This site poses a mixed chemical problem. A loop with small hydroxyl groups and exposed backbone runs into a hydrophobic patch, and next to that lies a helix bearing adjacent glutamates. A binder has to cover the greasy part while finding partners for the polar groups it takes out of water.

The target is a polymerase nucleotidyl transferase domain-containing protein from an unclassified Bacillota bacterium, and the binder is an antibody Fv. All structures and effects here come from computer prediction, and none has been confirmed by experiment.

Target sequence: MGFRMPRAREREKMLDAALQRFLSGVVSTDVEQVIHFGSHAAGSVNSSSDIDLIVIRPTSLPFVHRADDLVDLFPPGTPVDLLVYTPEEWSHLSANRGFHKQAREEGRVIYDARRRGRASVAEPGGA

Starting Fv: VH: DVQLQESGPSLVKPSQTLSLTCSVTGDSITNNDWSWIRKFPGNRLEYMGFVTGDGKKYYNPSLKSRISITRDTSKNQYYLDLNSVTTEDTATYYCANSYFEYWGQGTLVTVSA VL: DIVLTQSPATLSVTPGNSVSLSCRASQSVDVWLHWYQQKSHESPRLLIKYADLLESGIPSRFSGSGSGTDFTLSINSVETEDFGMYFCQQVYEFPVTFGGGTKLEIK

Predicted structure:
């Protein structure tokens, strides 16, 4: 017999499950890092909370189109906000004092391809 | 270093398919994303589309029914096919990686009867 | 499509002087704008990424600024090798588009 959970707790469980599905799918992609921020990351979920992610990947897509294939890694209808940057963009933008610097300082890295026990494929020196 | 070279015909007749090859040396084409860009007479540049290192394709909507970008990883080459050309397709065609760090020299293709 | 309008169309300058080239977007592209140089009979050369990030190997006399709709490429103390065409490019949304170019020529 289970207890009926509060609406915020039900939403938090849904967001947690969706995020875990996303992270499972991302290992098969070119994503290098995922940063989790916002109210879900802080554990302060309310009835309107979304999953807020910064995704670092090598991509040549224009900014507004970069998340299209990543959205498919979530269950349909998941309330998620994805901001996608290349490693160079993120390094440059997060050195600023604006939103990107704040997100780097306050966000939590929840996926890092270099920490999976094998570094990103690096070429041997010299070609 | 990475080098790109366009090859193909310099003259194509209207209604035919313009077909170009970009040969890439110095790295595997699976390690980058690869674009086609053209420059019309009068210096107007148009981004045509690209293919990713894992084979996904993205096209300028204005060309979507006519353009195909493909690749052959065993030859380290990628290709442009532009169908149903007109004289308005006369341009210098460039291959480049999709971060625009490396460009081919460009090849002029004239569409004329 | 996002239209990028570059001005002036031609800019005459004496070497050693500084210049600014303008690029205006028909709608906001935030910081997603790049600058290229193209000399006669050469391929375009990337100078500036994301409005203000200098590409590796590009001289520090080049700099970029702006966001949203108004962008500037600045060349401090123009050198003779700097003459040629300059293009801006937006990478905010498809289709990726270029400006019409500014010709930098010797005065």
């Amino acid at each position: 017999m289970g207890f009926r959970m509060p609406r915020a707790r039900e939403r938090e469980k849904m967001l947690d499950a969706a995020l875990q599905r996303f992270l499972s799918g991302v290992v098969s992609t070119d994503v290098e890092q995922v940063i989790h921020f916002g109210s879900h990351a802080a554990g302060s979920v309310n009835s309107s909370s979304d999953i807020d992610l910064i995704v670092i990947r090598p991509t040549s897509l224009p900014f507004v189109h970069r998340a299209d294939d990543l959205v498919d890694l979530f269950p349909p209808g998941t309330p998620v906000d994805l901001l996608v940057y290349t490693p160079e963009e993120w390094s440059h933008l997060s050195a600023n004092r604006g939103f990107h610097k704040q997100a780097r300082e306050e966000g939590r890295v929840i996926y890092d391809a270099r920490r999976r026990g094998r570094a990103s494929v690096a070429e041997p020196g010299g070609a | 270093d990475v080098q790109l070279q366009e090859s193909g015909p310099s003259l194509v007749k209207p209604s035919q398919t313009l077909s170009l090859t970009c040969s890439v040396t110095g790295d595997s084409i699976t390690n980058n994303d690869w674009s086609w860009i053209r420059k019309f007479p009068g210096n107007r540049l148009e981004y045509m589309g690209f293919v990713t290192g894992d084979g996904k394709k993205y096209y300028n909507p204005s060309l979507k029914s006519r353009i195909s970008i493909t690749r052959d990883t065993s030859k380290n080459q990628y290709y442009l096919d532009l169908n149903s050309v007109t004289t308005e397709d006369t341009a210098t065609y460039y291959c480049a990686n999709s971060y625009f760090e490396y460009w081919g020299q460009g090849t002029l293709v004239t569409v004329s009867a | 499509d996002i239209v990028l309008t570059q001005s002036p169309a031609t800019l005459s300058v004496t070497p050693g002087n500084s210049v600014s080239l303008s690029c205006r977007a028909s709608q906001s592209v935030d910081v997603w704008l790049h600058w290229y140089q193209q000399k006669s009979h050469e391929s375009p050369r990337l100078l500036i990424k994301y409005a203000d990030l200098l590409e590796s190997g590009i001289p520090s006399r080049f700099s970029g600024s702006g966001s949203g709709t108004d962008f500037t490429l600045s060349i401090n103390s123009v050198e003779t090798e700097d003459f040629g065409m300059y293009f801006c490019q937006q990478v905010y949304e498809f289709p990726v588009t270029f400006g019409g170019g500014t010709k930098l020529e010797i005065k």

Binder residues are marked HC (heavy chain) or LC (light chain), and numbering runs sequentially along each chain. The starting Fv is the first working design.

## Design 1: HC 98 and LC 49

HC Ser98Tyr comes together with LC Lys49His. The serine only grazes target Ser60, while the lysine, a framework residue, forms a salt bridge with target Glu88.

This variant is likely to bind the target far less avidly than the working design, and it is dropped. No reliable binding geometry emerges. A mostly neutral histidine is a poor stand-in for lysine, and tyrosine may crowd the target loop, but either substitution could be responsible.

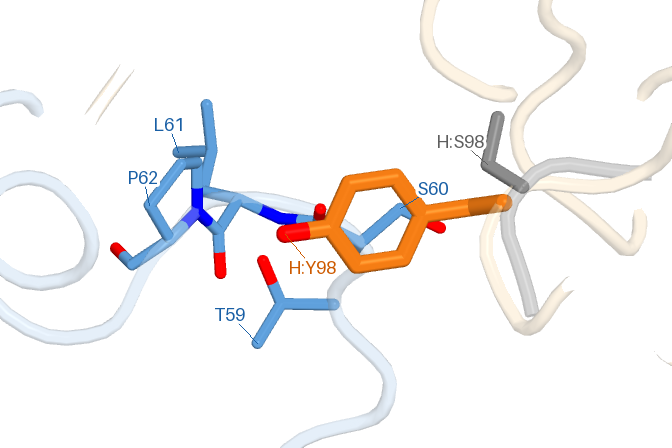
HC Ser98Tyr is laid onto the earlier pose near target Thr59, Ser60, Leu61 and Pro62, with the old side chain gray, the new one orange and target residues blue. These views use one predicted model apiece and draw its polar contacts as dashes; the text counts only contacts that most of the models share.

## Design 2: LC 94

LC Phe94Val alters a CDR-L3 residue that rests against target Leu61, Pro62 and His65 and hydrogen-bonds to His65 through its backbone.

When it is introduced, predicted binding declines sharply, so the phenylalanine stays. The model cannot place this variant with confidence. Valine may be too short to cover Pro62 and His65, and its branch next to the backbone could disturb the loop.

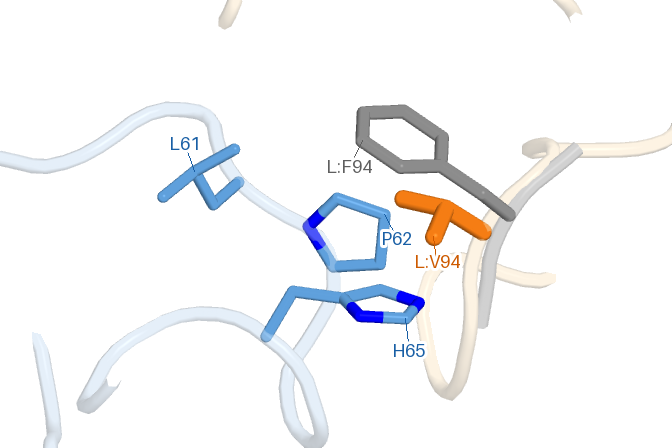
LC Phe94Val is laid onto the earlier pose beside target Leu61, Pro62 and His65.

## Design 3: LC 53 and 96

The substitutions are LC Leu53Phe/Val96Thr. The leucine, in CDR-L2, lies against target Glu88 and His92, and the valine only brushes target Pro62.

The pair comes out as affinity-neutral in the prediction and is not kept. LC Phe53 packs against His92 alone, and LC Thr96 makes no lasting contact. Elsewhere, LC Trp32 picks up target Leu93 and LC Glu93 settles against target Val64. These small gains and losses may simply cancel.

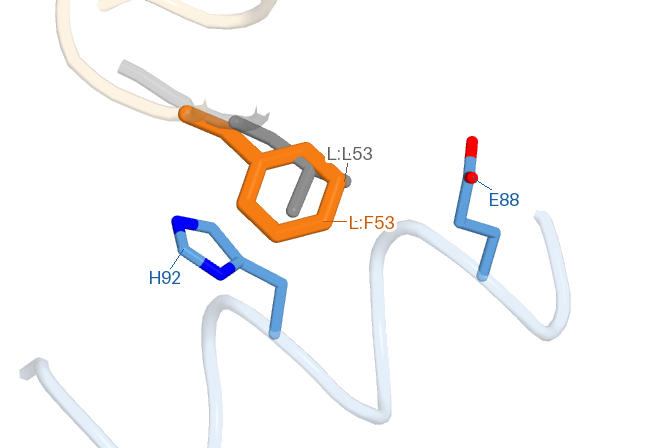
LC Leu53Phe is shown with target Glu88 and His92.

## Design 4: LC 93 and 94

In LC Glu93Ala/Phe94Leu, the glutamate being replaced has only glancing contact with target Pro62, Val64 and His65. The phenylalanine covers Leu61, Pro62 and His65, with its backbone bonded to His65.

The variant is expected to bind much more avidly, and it becomes the working design. LC Ala93 stays peripheral. LC Leu94 gives up Leu61 but keeps the Pro62 and His65 packing and the backbone hydrogen bond. LC Trp32 gains target Leu93, while HC Tyr58 loses target Leu61.

The contacts alone do not explain so large a gain. Leucine may fit more snugly than the ring while reaching farther than valine, or it may help to remove an unpaired charge beside a hydrophobic patch. Neither substitution is tested alone.

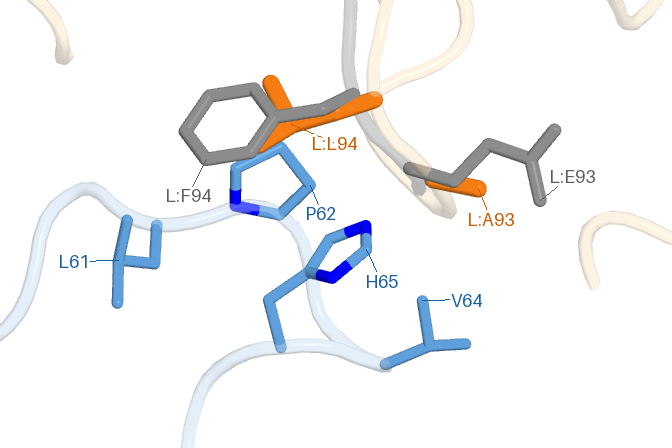
LC Glu93Ala/Phe94Leu is shown with target Leu61, Pro62, Val64 and His65.

## Design 5: HC 98

HC Ser98Asn replaces the CDR-H3 serine that sits just within reach of target Ser60.

With this substitution, predicted binding improves, and it is carried forward. The asparagine packs against Ser60 and hydrogen-bonds to both its side chain and its backbone. Neighboring HC Tyr99 also gains a bond to the Ser60 backbone. The amide probably spans a gap that serine is too short to cross, and as both donor and acceptor it suits this polar loop.

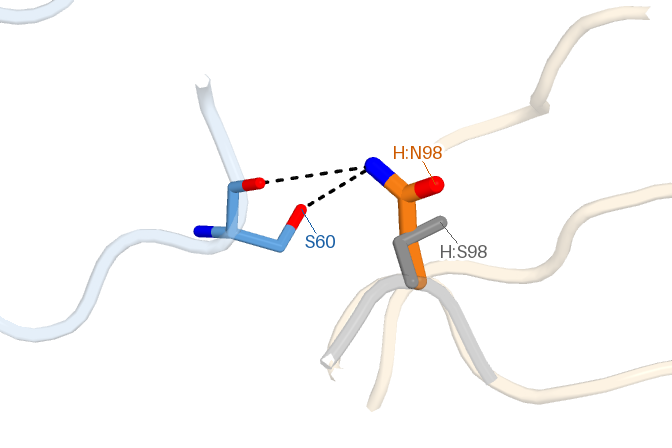
HC Ser98Asn is shown with target Ser60.

## Design 6: HC 33

HC Asp33Val changes a CDR-H1 residue that packs against target Ser60 and hydrogen-bonds to it.

The model classes this one as strongly affinity-reducing, and it is discarded. It yields no dependable complex. Valine is close to aspartate in size but cannot accept a hydrogen bond from the serine, which suggests that this position needs polar chemistry.

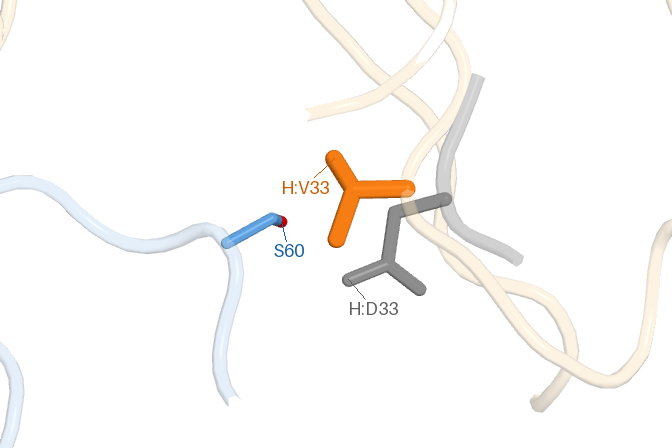
HC Asp33Val is laid onto the earlier pose next to target Ser60.

## Design 7: LC 50, 53 and 92

The substitutions are LC Tyr50Phe/Leu53Ile/Tyr92Phe. In the working design, LC Tyr50 hydrogen-bonds to target Glu88 and leans on Glu89, and LC Leu53 touches target His92. LC Tyr92 packs against target Phe63 and Val64 and bonds to them backbone to backbone.

This variant is likely to bind far less avidly and is set aside. Although each change looks conservative, the docking becomes uncertain. My first suspect is the missing hydroxyl at LC 50, since phenylalanine has nothing to donate to Glu88, but the other two substitutions cannot be cleared.

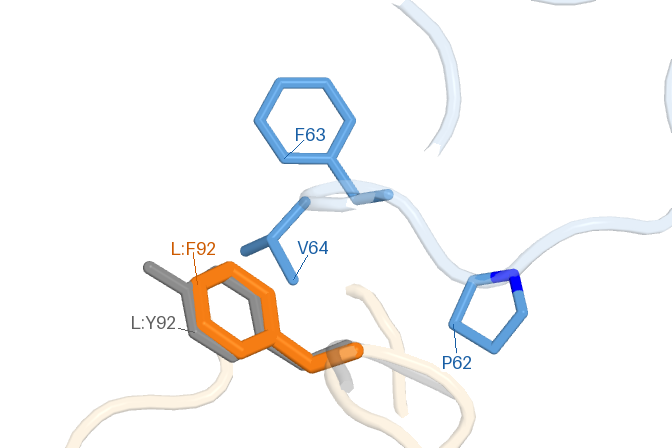
LC Tyr92Phe is laid onto the earlier pose near target Pro62, Phe63 and Val64.

## Design 8: LC 50

LC Tyr50His changes only the tyrosine that bonds to target Glu88 and lies against Glu89.

Once it is introduced, computed binding falls steeply, so tyrosine is retained. The model gives no trustworthy placement to read contacts from. Histidine is aromatic and can donate a hydrogen bond, but it is shorter. The position may need a donor held at tyrosine's full length, which would also fit the result with phenylalanine.

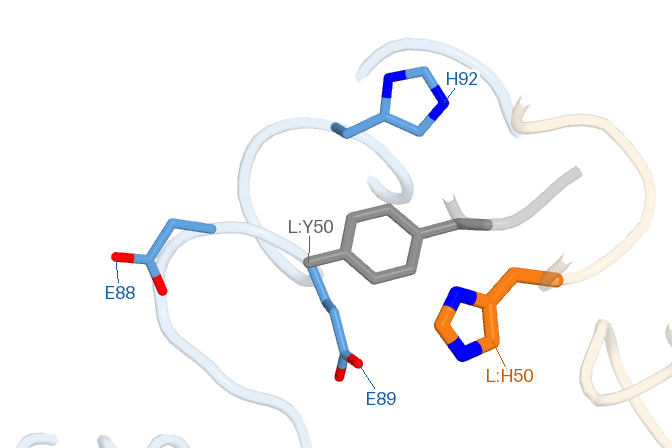
LC Tyr50His is shown with target Glu88, Glu89 and His92.

## Design 9: HC 33, 98 and 99

HC Asp33Gly/Asn98Gly/Tyr99Gly involves three residues around the target loop. The aspartate and asparagine hydrogen-bond to target Ser60, and the tyrosine packs against Thr59 and Ser60 and bonds to their backbone.

The predicted effect is a large reduction in affinity, and the variant is not adopted. HC Gly33 and Gly98 merely skim Ser60, and HC Gly99 has no consistent contact. The lost hydrogen bonds and packing probably account for the drop, perhaps along with a floppier CDR-H3, though the share of each position is unknown.

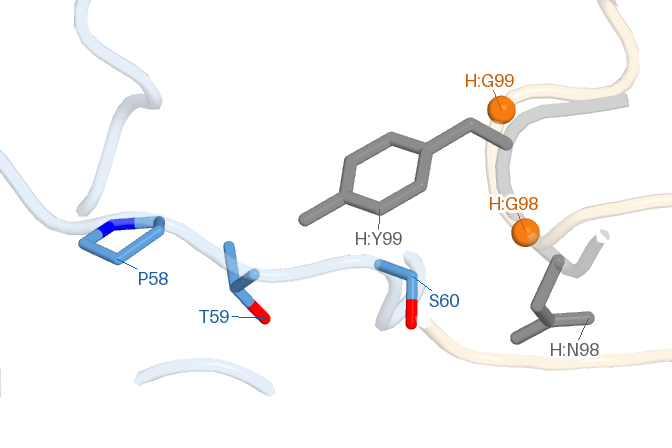
HC Asn98Gly/Tyr99Gly is shown with target Pro58, Thr59 and Ser60.

## Design 10: LC 50 and 94

In LC Tyr50Asp/Leu94Thr, the outgoing tyrosine engages target Glu88 and Glu89, and the outgoing leucine covers target Pro62 and His65.

The variant is expected to bind much less avidly, leaving the working design unchanged. Its pose is unresolved. Aspartate would bring negative charge toward the glutamates, and threonine shares the short, beta-branched shape of valine. Either could be enough.

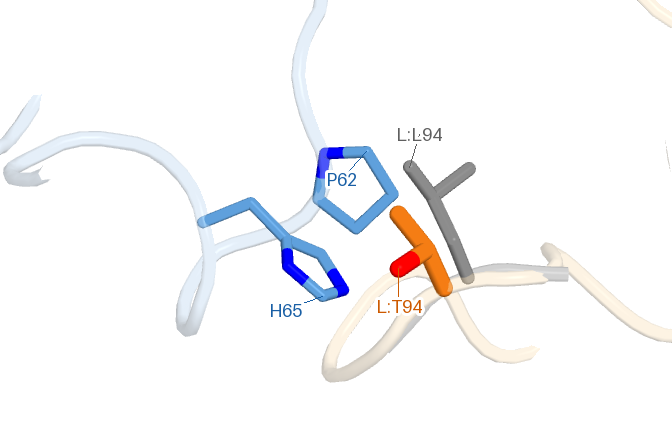
LC Leu94Thr is laid onto the earlier pose beside target Pro62 and His65.

## Design 11: LC 50, 93 and 94

The substitutions are LC Tyr50Thr/Ala93Thr/Leu94His. The tyrosine contacts target Glu88 and Glu89, the alanine sits at the fringe of Pro62, Val64 and His65, and the leucine packs against Pro62 and His65.

When these go in, predicted binding declines heavily, and none is kept. No convincing complex forms in the model. Threonine at LC 50 probably cannot reach Glu88, and histidine at LC 94 puts a polar ring against the proline. The effect of LC Ala93Thr cannot be separated from these.

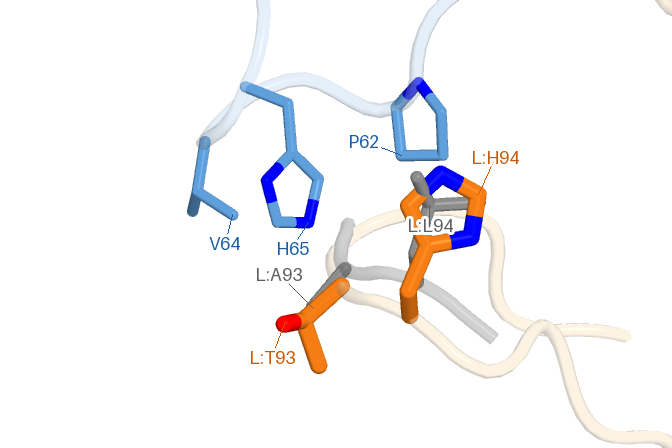
LC Ala93Thr/Leu94His is laid onto the earlier pose near target Pro62, Val64 and His65.

## Design 12: LC 53, 92 and 96

LC Leu53Phe/Tyr92Trp/Val96Thr combines the pair from design 3 with a change in CDR-L3. The leucine touches target His92 and the valine grazes Pro62. The tyrosine packs against target Phe63 and Val64 and pairs with their backbone.

The set is predicted to be affinity-enhancing, and all three substitutions enter the working design. LC Phe53 now meets both Glu88 and His92, LC Trp92 preserves the tyrosine's contacts, and LC Thr96 stays clear of the target.

A broader ring over Phe63 and Val64 is a plausible explanation, given that the other two substitutions were neutral earlier. That was in a different background, however, so tryptophan cannot take sole credit.

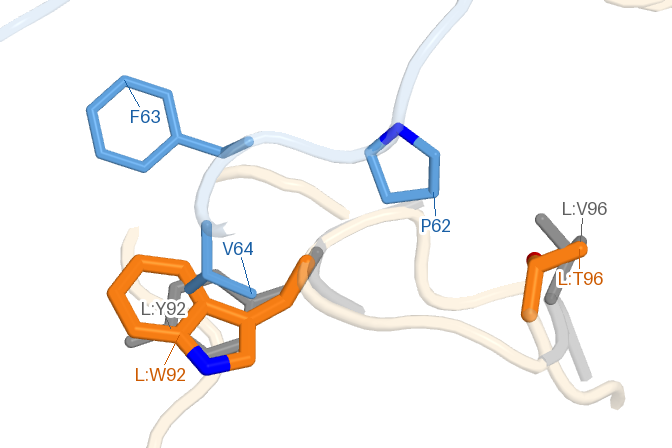
LC Tyr92Trp/Val96Thr is shown with target Pro62, Phe63 and Val64.

## Design 13: HC 33 and LC 32

HC Asp33Thr is paired with LC Trp32Arg. The aspartate bonds to target Ser60, and the CDR-L1 tryptophan now lies against target Phe63, Arg66, Tyr85, Glu89 and Leu93.

This variant is likely to bind far less avidly and goes no further. The model does not settle on a pose. Arginine might pair with Glu89, but it would also approach Arg66 and give up the indole's broad nonpolar face. Threonine, though polar, may not reproduce the aspartate's hydrogen bond. Both could contribute.

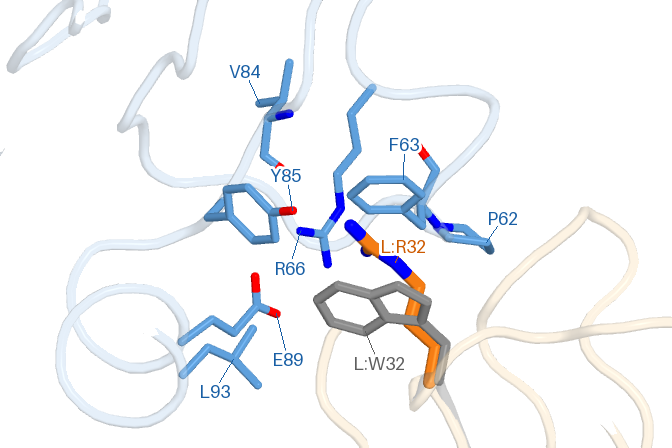
LC Trp32Arg is laid onto the earlier pose among target Phe63, Arg66, Tyr85, Glu89 and Leu93.

## Design 14: LC 32, 53 and 94

The substitutions are LC Trp32Phe/Phe53Ser/Leu94Ile. The tryptophan spans the patch around target Phe63 and Tyr85, the phenylalanine rests on Glu88 and His92, and the leucine covers Pro62 and His65.

With them in place, computed binding drops markedly, and the working design stands. The predicted arrangement is too uncertain to interpret. Two side chains shrink, presumably leaving gaps, and isoleucine is another beta-branched residue at LC 94. The loss cannot be assigned to any one of them.

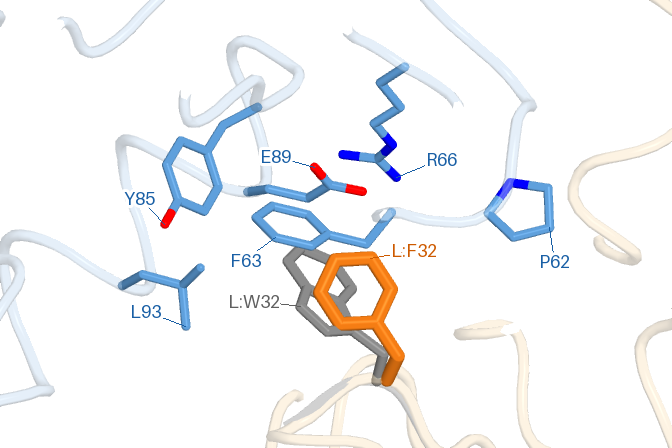
LC Trp32Phe is laid onto the earlier pose among target Phe63, Arg66, Tyr85, Glu89 and Leu93.

## Design 15: HC 50 and LC 51

HC Phe50Tyr comes with LC Ala51Pro. The CDR-H2 phenylalanine packs against target Leu61, and the alanine makes only faint contact with target Arg97.

The prediction rates the pair as affinity-neutral, and it is not carried forward. HC Tyr50 still lies against Leu61, and LC Pro51 remains at the edge of Arg97. The ring seems to do the same job as before, with no target partner for the added hydroxyl.

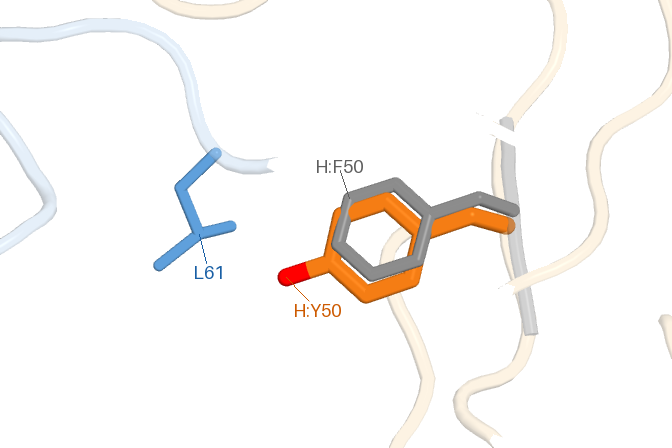
HC Phe50Tyr is shown with target Leu61.

## What the predictions favor

The best overall is design 12, carrying HC Ser98Asn and LC Leu53Phe/Tyr92Trp/Glu93Ala/Phe94Leu/Val96Thr. Its interface is modelled with confidence, and it is predicted to bind far better than the starting Fv.

Final Fv: VH: DVQLQESGPSLVKPSQTLSLTCSVTGDSITNNDWSWIRKFPGNRLEYMGFVTGDGKKYYNPSLKSRISITRDTSKNQYYLDLNSVTTEDTATYYCANNYFEYWGQGTLVTVSA VL: DIVLTQSPATLSVTPGNSVSLSCRASQSVDVWLHWYQQKSHESPRLLIKYADFLESGIPSRFSGSGSGTDFTLSINSVETEDFGMYFCQQVWALPTTFGGGTKLEIK

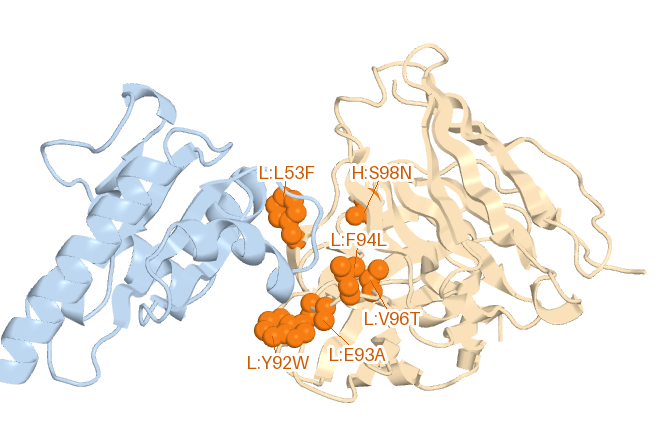
The whole final complex is shown with the target pale blue, the binder pale orange and the side chains that differ from the start as orange spheres.

At target Thr59 and Ser60, the predictions favor hydrogen-bonding side chains with enough reach: HC Asp33, Asn98 and Tyr99. Beside them, either phenylalanine or tyrosine at HC 50 covers target Leu61.

Over the hydrophobic patch they favor broad rings, with LC Trp32 on target Phe63, Tyr85 and Leu93, and LC Trp92 on Phe63 and Val64. The backbone of LC Val91, Trp92 and Leu94 also hydrogen-bonds to this stretch, so the shape of CDR-L3 probably matters. Against target Pro62 and His65, the preferred combination is LC Leu94 next to a small, neutral LC Ala93.

At the acidic helix, the favored design offers target Glu88 a positive charge from LC Lys49 and a long-reaching donor from LC Tyr50. LC Phe53 packs against Glu88 and His92, and LC Asp52 hydrogen-bonds to His92 and forms a salt bridge with target Arg97.

The clearest things to avoid, each predicted to be costly on its own, are valine at HC 33, histidine at LC 50 and valine at LC 94. Combined substitutions also argue, less directly, against other replacements for LC Tyr50, beta-branched or polar residues at LC 94, giving up LC Trp32 or Lys49, and stripping away the heavy-chain side chains around target Ser60.